# Fitting a nanobody to an ArsR-type helical surface

A leucine sits on one helix of the target, an HTH arsR-type domain-containing protein, offering a greasy foothold among small alanines and charged side chains. A nanobody is modelled against this surface. Every structure and outcome here reflects a computer prediction of the interface, and none comes from the bench.

Target sequence: MWPMSFEIPDREEIDLSLVLHALSDPQRRGIVAELALSEEPRPCGSFAPEITKSTRTHHFRVLREAGLVEQWKEGTSKMSRLRRDDIDARFPGLLDSVLAAPVVI

Starting nanobody: QLQLVESGGGLVQPGGSLRLSCEASGSVSSLVLEAWYRQAPGKQRELVAWIFSDGLKNYADSVKGRFTISRDNAKNTVYLQMNSLRPEDTAIYYCAALTYREGKIRNHWGKGTPVTVSS

Here is the predicted structure of the unmutated complex.
């Protein structure tokens, strides 16, 4: 049985404005940086204690709809993966530069 | 280039506490993110917590309220304070980092420090 997956844009549909909006939030940048650190799909669930489950779901929805993240279910776990190849193909260098911004300051 | 060395692991009873340390050396000025991961026998490696270079933090749901990540920039050391330990926290704990140099993000992993929670 194939894992269930969540709706995401095709590579050609990835929109710059949506990507920039998704990356404007520091916690979403943290999620993306964590996914960049891992080279394999990860269960969702890494948020500060003050972030509600609904806020976490919202952040992943924004990332998924922008085309930065894809998600699917494996058993009871919701898995996430960074769409690194698609984002890099659409916007070369953008992701690495944005994630590095705190270092440059 | 960047080297990560974990310490502070050991044997502890349930309900006890440990503090893990991850000392970074080498190209430390390029650090973007540091994280703790853990891997229990027979399981996939999982995120525990991360800390961004600007101080933003996050935690896995399973450790929220019990574990605290912090950084001492003067010592280039990241800590994981683990309180209210449970047998389920038994794992090898790994320090990991992202660096940014010459326009690229790169991954780095330590060798791990074992933690056993058992009566």
């Amino acid at each position: 049985m194939w894992p269930m997956s969540f709706e995401i844009p095709d590579r050609e549909e990835i929109d710059l404005s949506l990507v920039l909006h998704a990356l404007s939030d520091p916690q979403r940048r943290g999620i993306v940086a964590e996914l960049a650190l891992s080279e394999e799909p990860r269960p969702c669930g890494s948020f500060a204690p003050e972030i509600t489950k609904s806020t976490r779901t919202h952040h992943f929805r924004v990332l998924r709809e922008a085309g930065l993240v894809e998600q699917w279910k494996e058993g009871t776990s919701k898995m996430s993966r960074l769409r690194r190849d698609d984002i890099d193909a659409r916007f070369p260098g953008l992701l690495d530069s944005v994630l590095a911004a705190p270092v440059v300051i | 280039q960047l080297q990560l060395v974990e310490s502070g692991g050991g044997l502890v009873q349930p309900g006890g506490s440990l503090r893990l340390s991850c000392e970074a050396s080498g190209s430390v000025s390029s650090l973007v993110l540091e994280a703790w991961y853990r891997q229990a026998p027979g399981k996939q490696r999982e995120l525990v917590a991360w800390i961004f270079s600007d101080g933003l933090k996050n935690y896995a749901d399973s450790v929220k309220g019990r574990f605290t990540i912090s950084r001492d920039n003067a010592k280039n050391t990241v800590y994981l304070q683990m309180n209210s330990l449970r047998p389920e926290d038994t794992a090898i704990y790994y320090c990991a980092a992202l660096t940014y140099r010459e326009g690229k993000i790169r991954n780095h992993w330590g060798k791990g420090t074992p933690v056993t929670v058992s009566s």

Numbering runs sequentially along each chain, without an antibody scheme. That leucine is target L37, initially surrounded by binder L33 in the CDR1 loop, Y37 in the framework, and A96, L98 and N107 in CDR3. Each round makes replacements in the baseline, the best binder so far, and only improvements carry forward.

## CDR2 and the central helix

Problem: What comes of W to N at position 50, D to V at 54 and Y to W at 59 in CDR2, plus G to D at 103 in CDR3?

Solution: Computed binding goes down. In the baseline, binder W50 lies against target G30 and E34, and binder Y59 against target P49. The variant cannot be placed reliably, so no single replacement takes the blame.

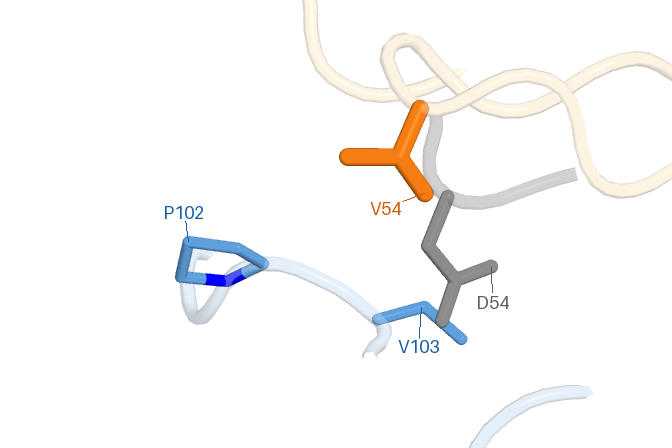
D to V at position 54 near target P102 and V103, with the old side chain gray, the new one orange and target residues blue. Only one of the repeated predictions is pictured each time, with dashes for its possible hydrogen bonds; the discussion ignores those that don't recur across predictions.

Problem: How about W to I at position 50 with N to D at 107?

Solution: The pair underperforms in silico, with no dependable pose. Isoleucine offers less surface than tryptophan, and aspartate cannot donate the hydrogen bond that binder N107 gives the backbone of target L37. Either could matter.

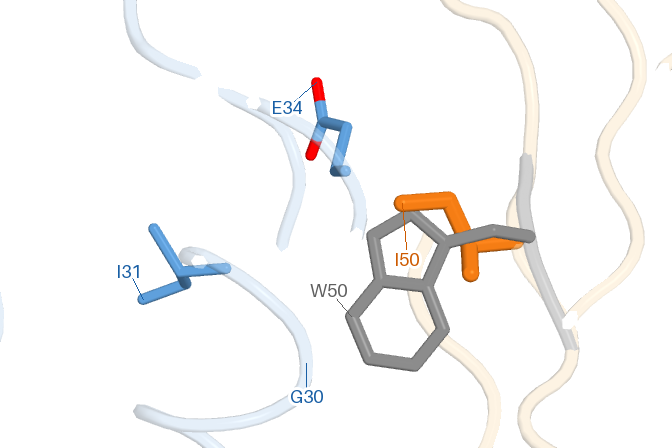
W to I at position 50, overlaid on the earlier pose beside target G30, I31 and E34.

Problem: What follows from L to F at position 31, W to R at 50, A to V at 97 and Y to A at 100?

Solution: The prediction is about level, and the baseline stays. The nanobody shifts, and its R50 forms salt bridges with target E34 and E50, while its shortened residue 100 loses target D96. New charge pairing may offset lost contacts.

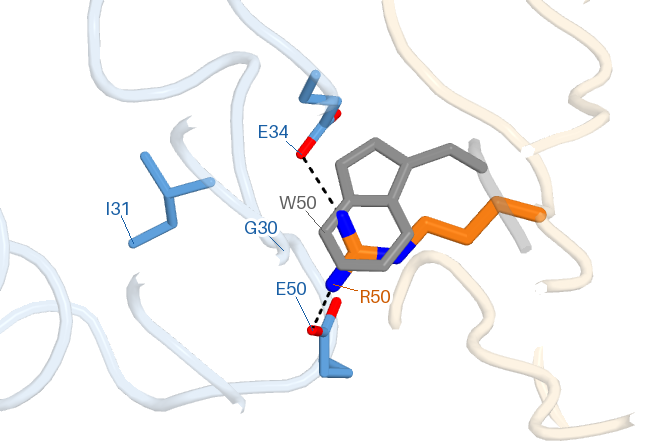
W to R at position 50, with target G30, I31, E34 and E50.

Problem: Does the helix suit Y to V at position 59 with L to K at 98?

Solution: This variant falls behind in the prediction, its placement uncertain. Binder L98 normally nestles against target A33, A36 and L37, a nonpolar patch where burying lysine's charge is probably costly.

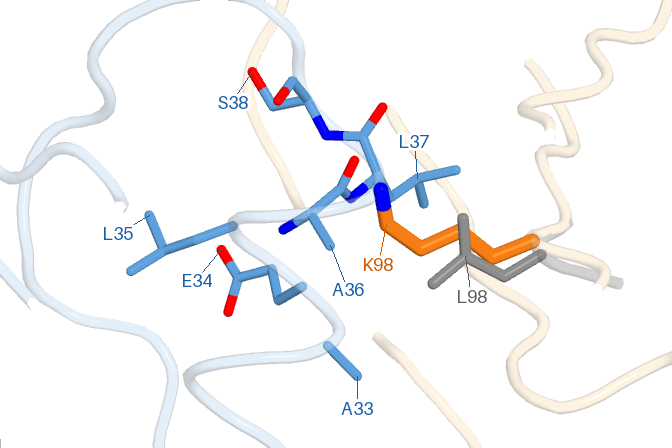
L to K at position 98, overlaid on the earlier pose near target A33, A36 and L37.

Problem: What does F to L at position 52 do alone in CDR2?

Solution: It comes out ahead in the prediction and joins the baseline. The phenylalanine leans on target R29 and A33, whereas leucine settles over G30. A smaller side chain may seat the loop better, since binder N58 also gains a hydrogen bond to target Q27.

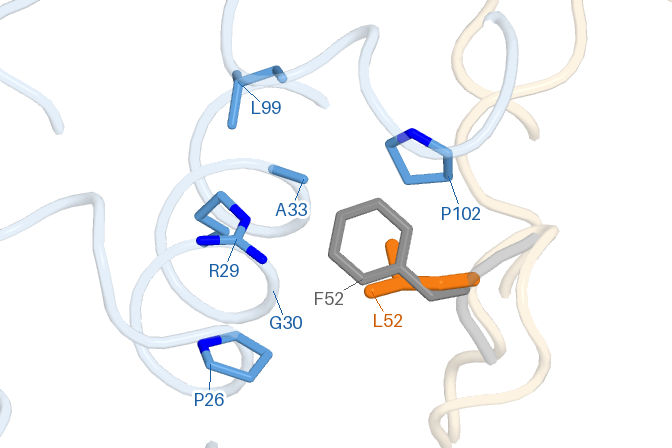
F to L at position 52, with target R29, G30 and A33.

Problem: And L to M at position 56, further along CDR2?

Solution: This is expected to reduce affinity. Leucine touches target P26 and Q27, but the more flexible methionine keeps only P26. Binder N58 also loses its new hydrogen bond, suggesting that leucine's branched shape fits this corner better.

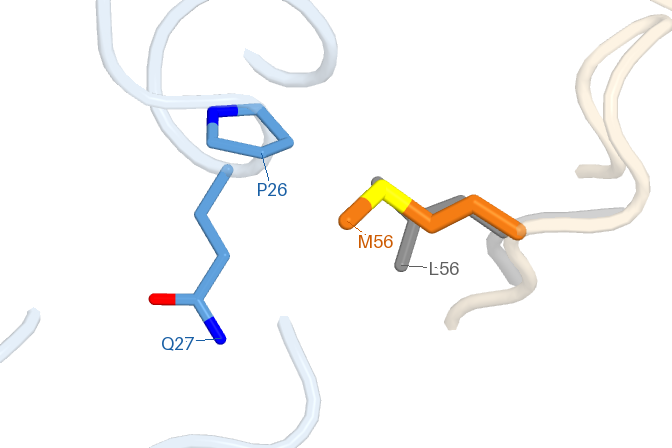
L to M at position 56, with target P26 and Q27.

## The loops around target L37 and A100

Problem: What happens with D to P at position 54, L to S at 56, K to R at 104 and N to D at 107?

Solution: Computed binding drops sharply, and the pose is unresolved. In the baseline, binder N107 hydrogen-bonds to target E39 and the backbone of A36 and L37. Aspartate might repel E39, while serine would give target P26 less cover.

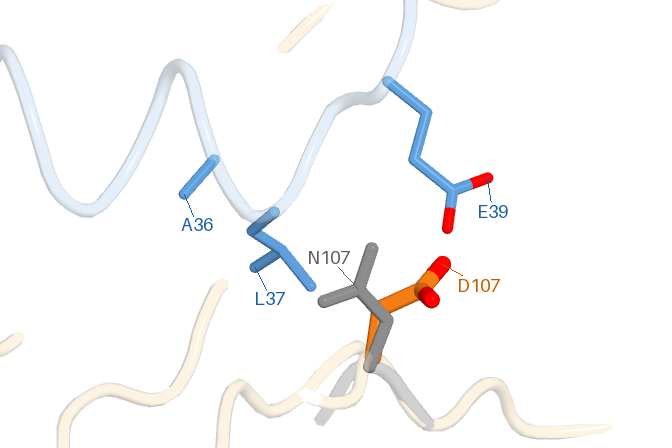
N to D at position 107, overlaid on the earlier pose beside target A36, L37 and E39.

Problem: How do V to I at position 32 in CDR1 and A to S at 97 in CDR3 fare?

Solution: They outperform the baseline in silico, and both are kept. Binder residue 32 trades target V103 for L99 and A100, a nonpolar surface that plausibly suits its extra carbon. Binder residue 97 only grazes target L37, before and after.

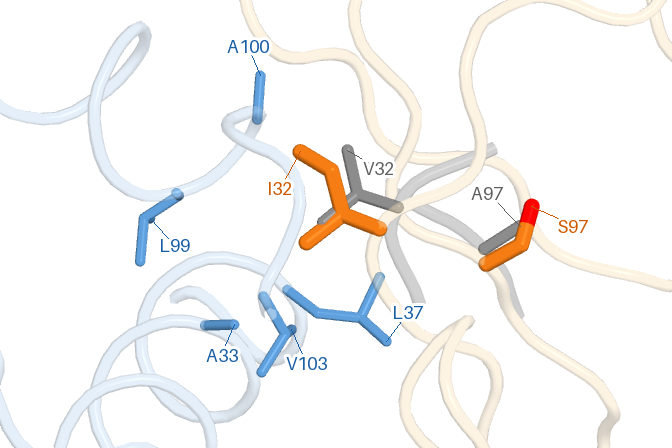
V to I at position 32 and A to S at 97, with target L37, L99, A100 and V103.

Problem: What about W to Q at position 50, L to V at 98, Y to N at 100 and N to L at 107?

Solution: This round lands far behind in the prediction, without a trustworthy pose. Side chains covering target G30, A33, L37 and A100 shrink, and leucine cannot reproduce the side-chain hydrogen bonds of binder N107. The losses may add up.

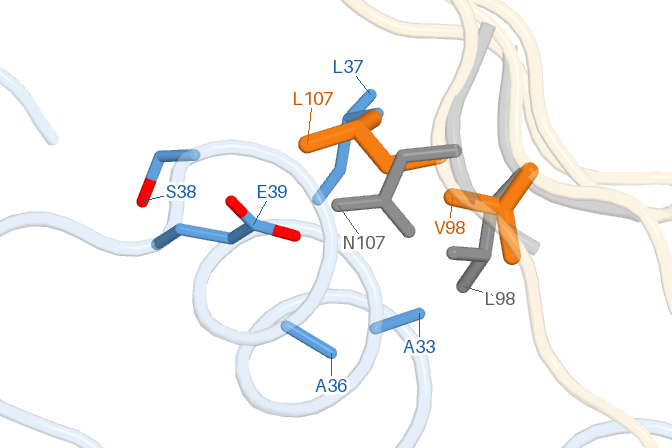
N to L at position 107 and L to V at 98, overlaid on the earlier pose near target A33, L37 and E39.

Problem: Where do W to Q at position 50 and N to I at 58 lead?

Solution: Computed binding declines. Binder I58 reaches target P49 and E50, but glutamine hardly meets target E34, where tryptophan rested. The nanobody shifts and its L33 leaves target A33 and E34, apparently a poor trade of central contacts for peripheral ones.

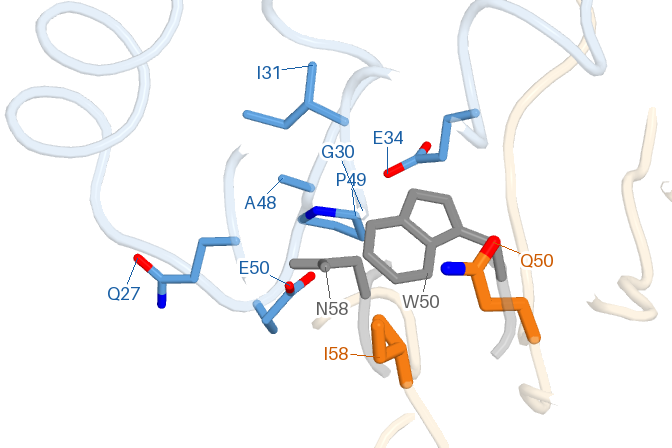
N to I at position 58 and W to Q at 50, with target G30, E34, P49 and E50.

Problem: What is the effect of L to Y at position 56 with N to P at 107?

Solution: Together they underperform in silico. Tyrosine exchanges packing against target P26 and Q27 for a hydrogen bond to Q27. Proline gives up asparagine's hydrogen bonds and only skims target L37 and E39. The effects cannot be separated here.

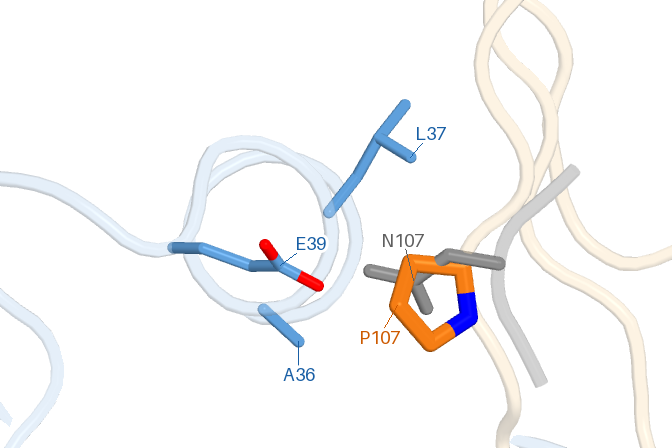
N to P at position 107, with target A36, L37 and E39.

Problem: How does the binder take L to Y at position 33, D to E at 54, K to N at 57 and Y to L at 59?

Solution: Predicted affinity falls steeply, and no clear arrangement emerges. Binder L33 fits against target A33 and E34, where tyrosine may be too bulky. Binder positions 57 and 59 have little contact to lose.

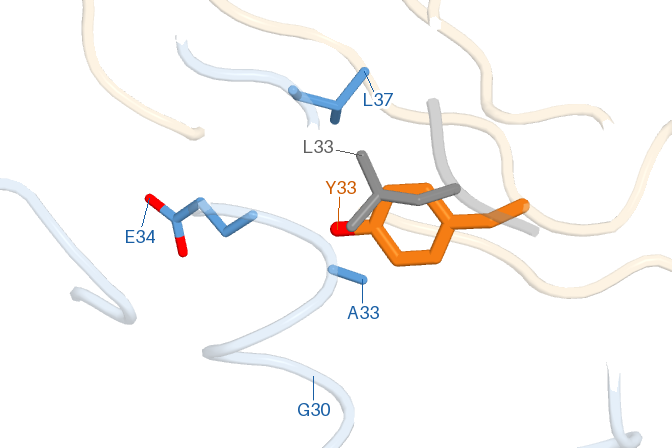
L to Y at position 33, with target G30, A33, E34 and L37.

Problem: What results from I to L at position 32, Y to F at 59, L to F at 98 and Y to N at 100?

Solution: The design underperforms badly in silico and has no settled pose. A ring at binder position 98 might crowd target A33 and L37, while the replacements at 32 and 100 could loosen the fit around target A100.

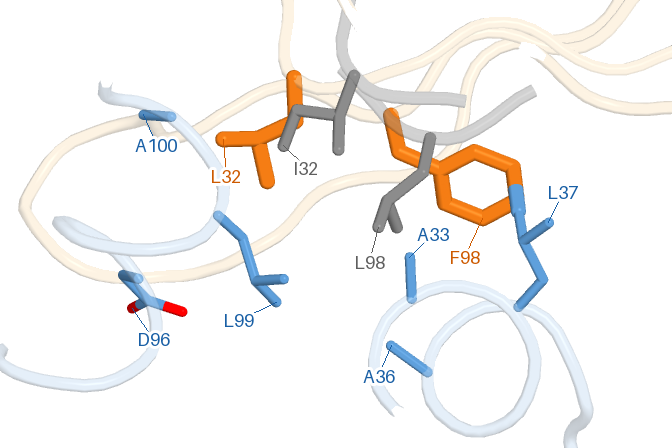
I to L at position 32 and L to F at 98, with target A33, L37, L99 and A100.

Problem: And N to W at position 58, S to M at 97, L to M at 98 and K to Y at 104?

Solution: Computed binding goes far down, leaving the geometry uncertain. Of the replaced residues, only L98 makes firm contact, with target A33 and L37. Disturbing it or adding bulk elsewhere could be responsible.

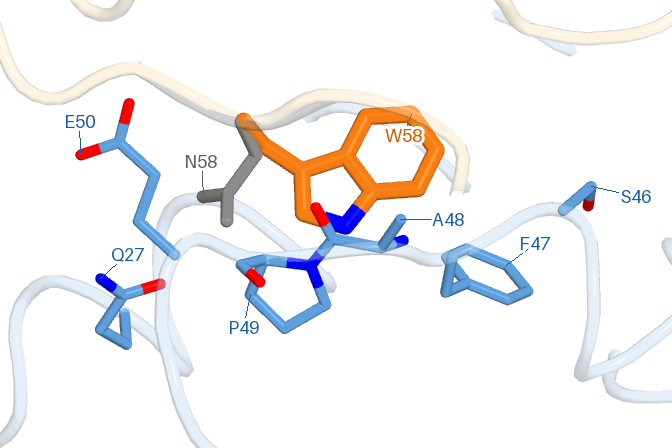
N to W at position 58, overlaid on the earlier pose near target Q27, A48 and P49.

## The flanks at target R29 and D96, and the patch beside them

Problem: What comes of S to V at position 53, D to E at 54, I to S at 105 and N to P at 107?

Solution: Computed binding goes up, and all four enter the baseline. In CDR2, V53 gains contact with target P102, and the longer E54 leaves target V103 for a salt bridge with R29. In CDR3, S105 adds hydrogen bonds to target R84 and D96, charged partners that may suit a hydroxyl better than isoleucine. Binder P107 now rests against target L37 and E39, so asparagine's hydrogen bonds are dispensable in this combination. No replacement earns the credit alone.

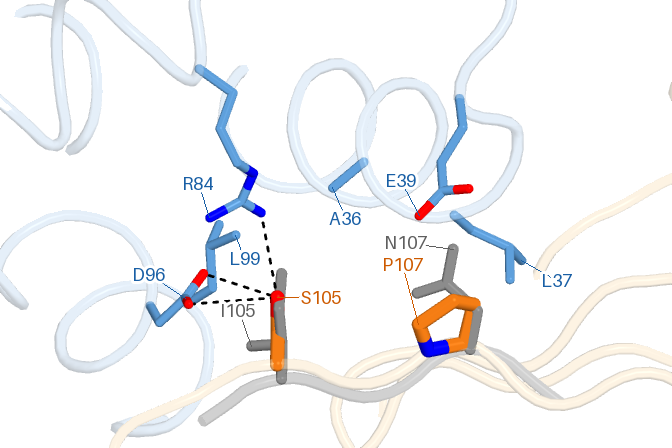
I to S at position 105 and N to P at 107, with target L37, E39, R84 and D96.

Problem: How do I to F at position 32 and Y to W at 59 compare?

Solution: They are expected to reduce affinity greatly. Binder F32 reaches target R29 and A33, and binder W59 hydrogen-bonds to target S46. But the pose moves, breaking hydrogen bonds from binder Y37 to target E34 and binder Y100 to target S97. The larger rings seem to displace a better fit.

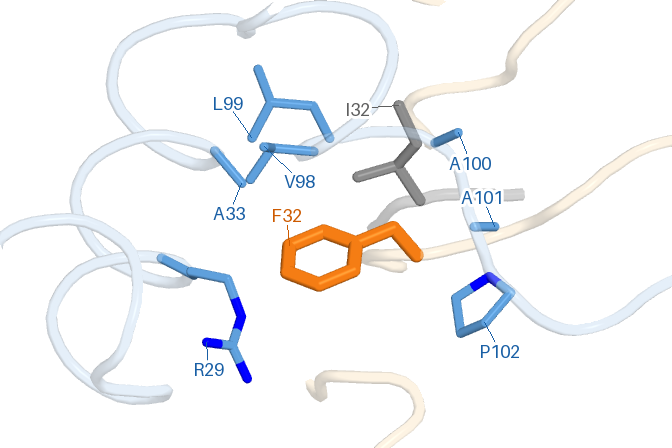
I to F at position 32, with target R29, A33, L99 and A100.

Problem: What about I to L at position 32, L to W at 52, E to G at 54 and K to S at 104?

Solution: The set trails far behind in the prediction, with no credible placement. Glycine cannot keep the salt bridge to target R29, and tryptophan may overfill the space above target G30, consistent with leucine's earlier advantage over phenylalanine.

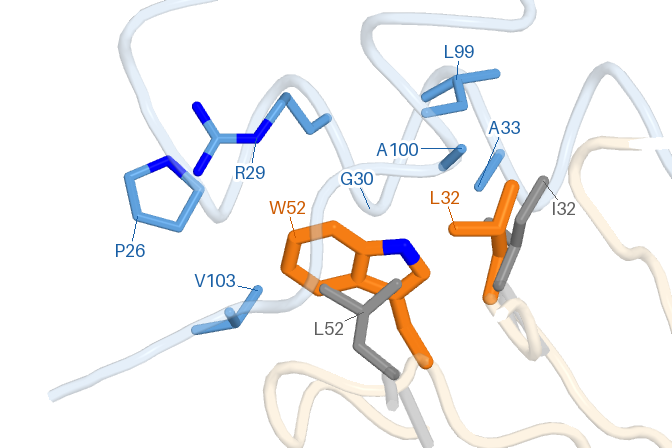
L to W at position 52 and I to L at 32, with target R29, G30, L99 and A100.

Problem: What follows from L to W at position 33, L to N at 52, Y to F at 59 and A to Y at 96?

Solution: Computed binding plunges, and the orientation is unclear. Binder L33 and A96 sit against the target helix at A33 and L37, probably leaving little room for large rings. Asparagine also makes the binder more polar opposite target G30.

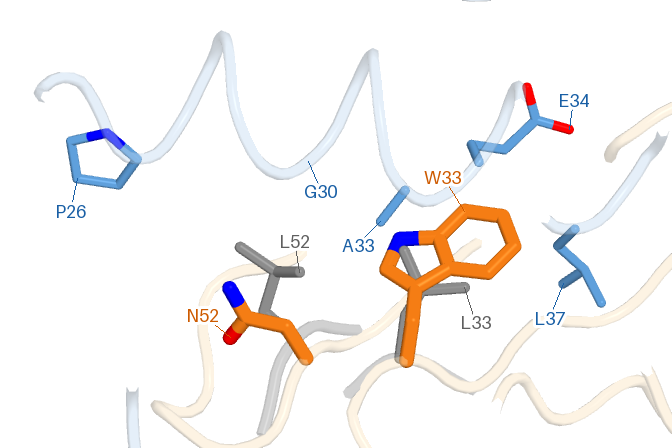
L to W at position 33 and L to N at 52, overlaid on the earlier pose near target G30, A33 and E34.

Problem: Does S to A at position 97, restoring the starting residue, matter?

Solution: Predicted binding is essentially unchanged, so serine stays. Either residue only brushes target L37, though binder Y37 regains contact with target S38. This suggests that isoleucine at binder position 32 supplies the gain in their shared round.

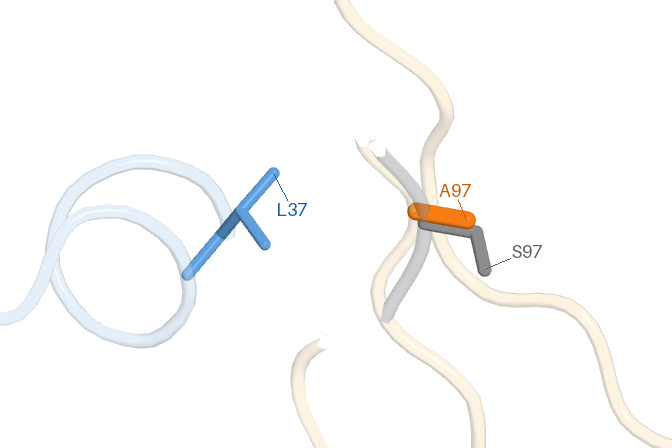
S to A at position 97, with target L37.

## The whole interface

The best design carries V to I at position 32, F to L at 52, S to V at 53, D to E at 54, A to S at 97, I to S at 105 and N to P at 107. It comes out far ahead of the start in the prediction, with moderate confidence in its interface.

Final nanobody: QLQLVESGGGLVQPGGSLRLSCEASGSVSSLILEAWYRQAPGKQRELVAWILVEGLKNYADSVKGRFTISRDNAKNTVYLQMNSLRPEDTAIYYCASLTYREGKSRPHWGKGTPVTVSS

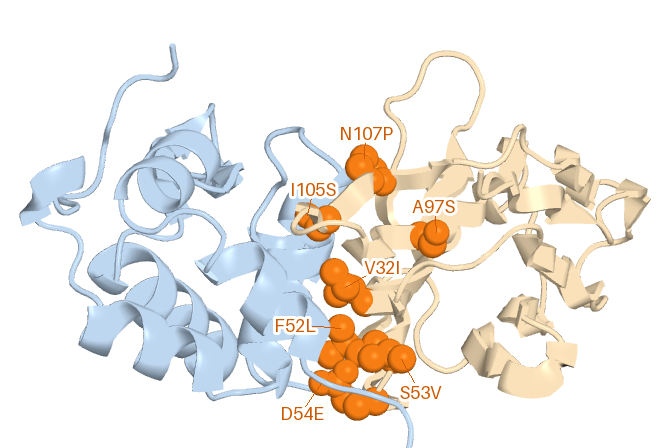
The final complex, with the target pale blue, the binder pale orange and side chains that differ from the start as orange spheres.

The predictions favor compact nonpolar side chains along the target helix from G30 to L37, supplied by binder L33, L52, A96 and L98. Binder W50 and Y37 cover target E34, binder L56 meets target P26 and Q27, and binder I32 and Y100 flank target A100. At the edges, the favored design pairs glutamate at 54 with target R29 and serine at 105 with target R84 and D96, though these arrive together with other replacements.

The predictions disfavor methionine at binder position 56 and phenylalanine at 52. Combined replacements also argue, less directly, against large rings at 32, 33, 96 or 98, lysine at 98, aspartate at 107 and smaller neutral residues at 50. Above all, they favor a snug nonpolar center with well-matched polar partners around it.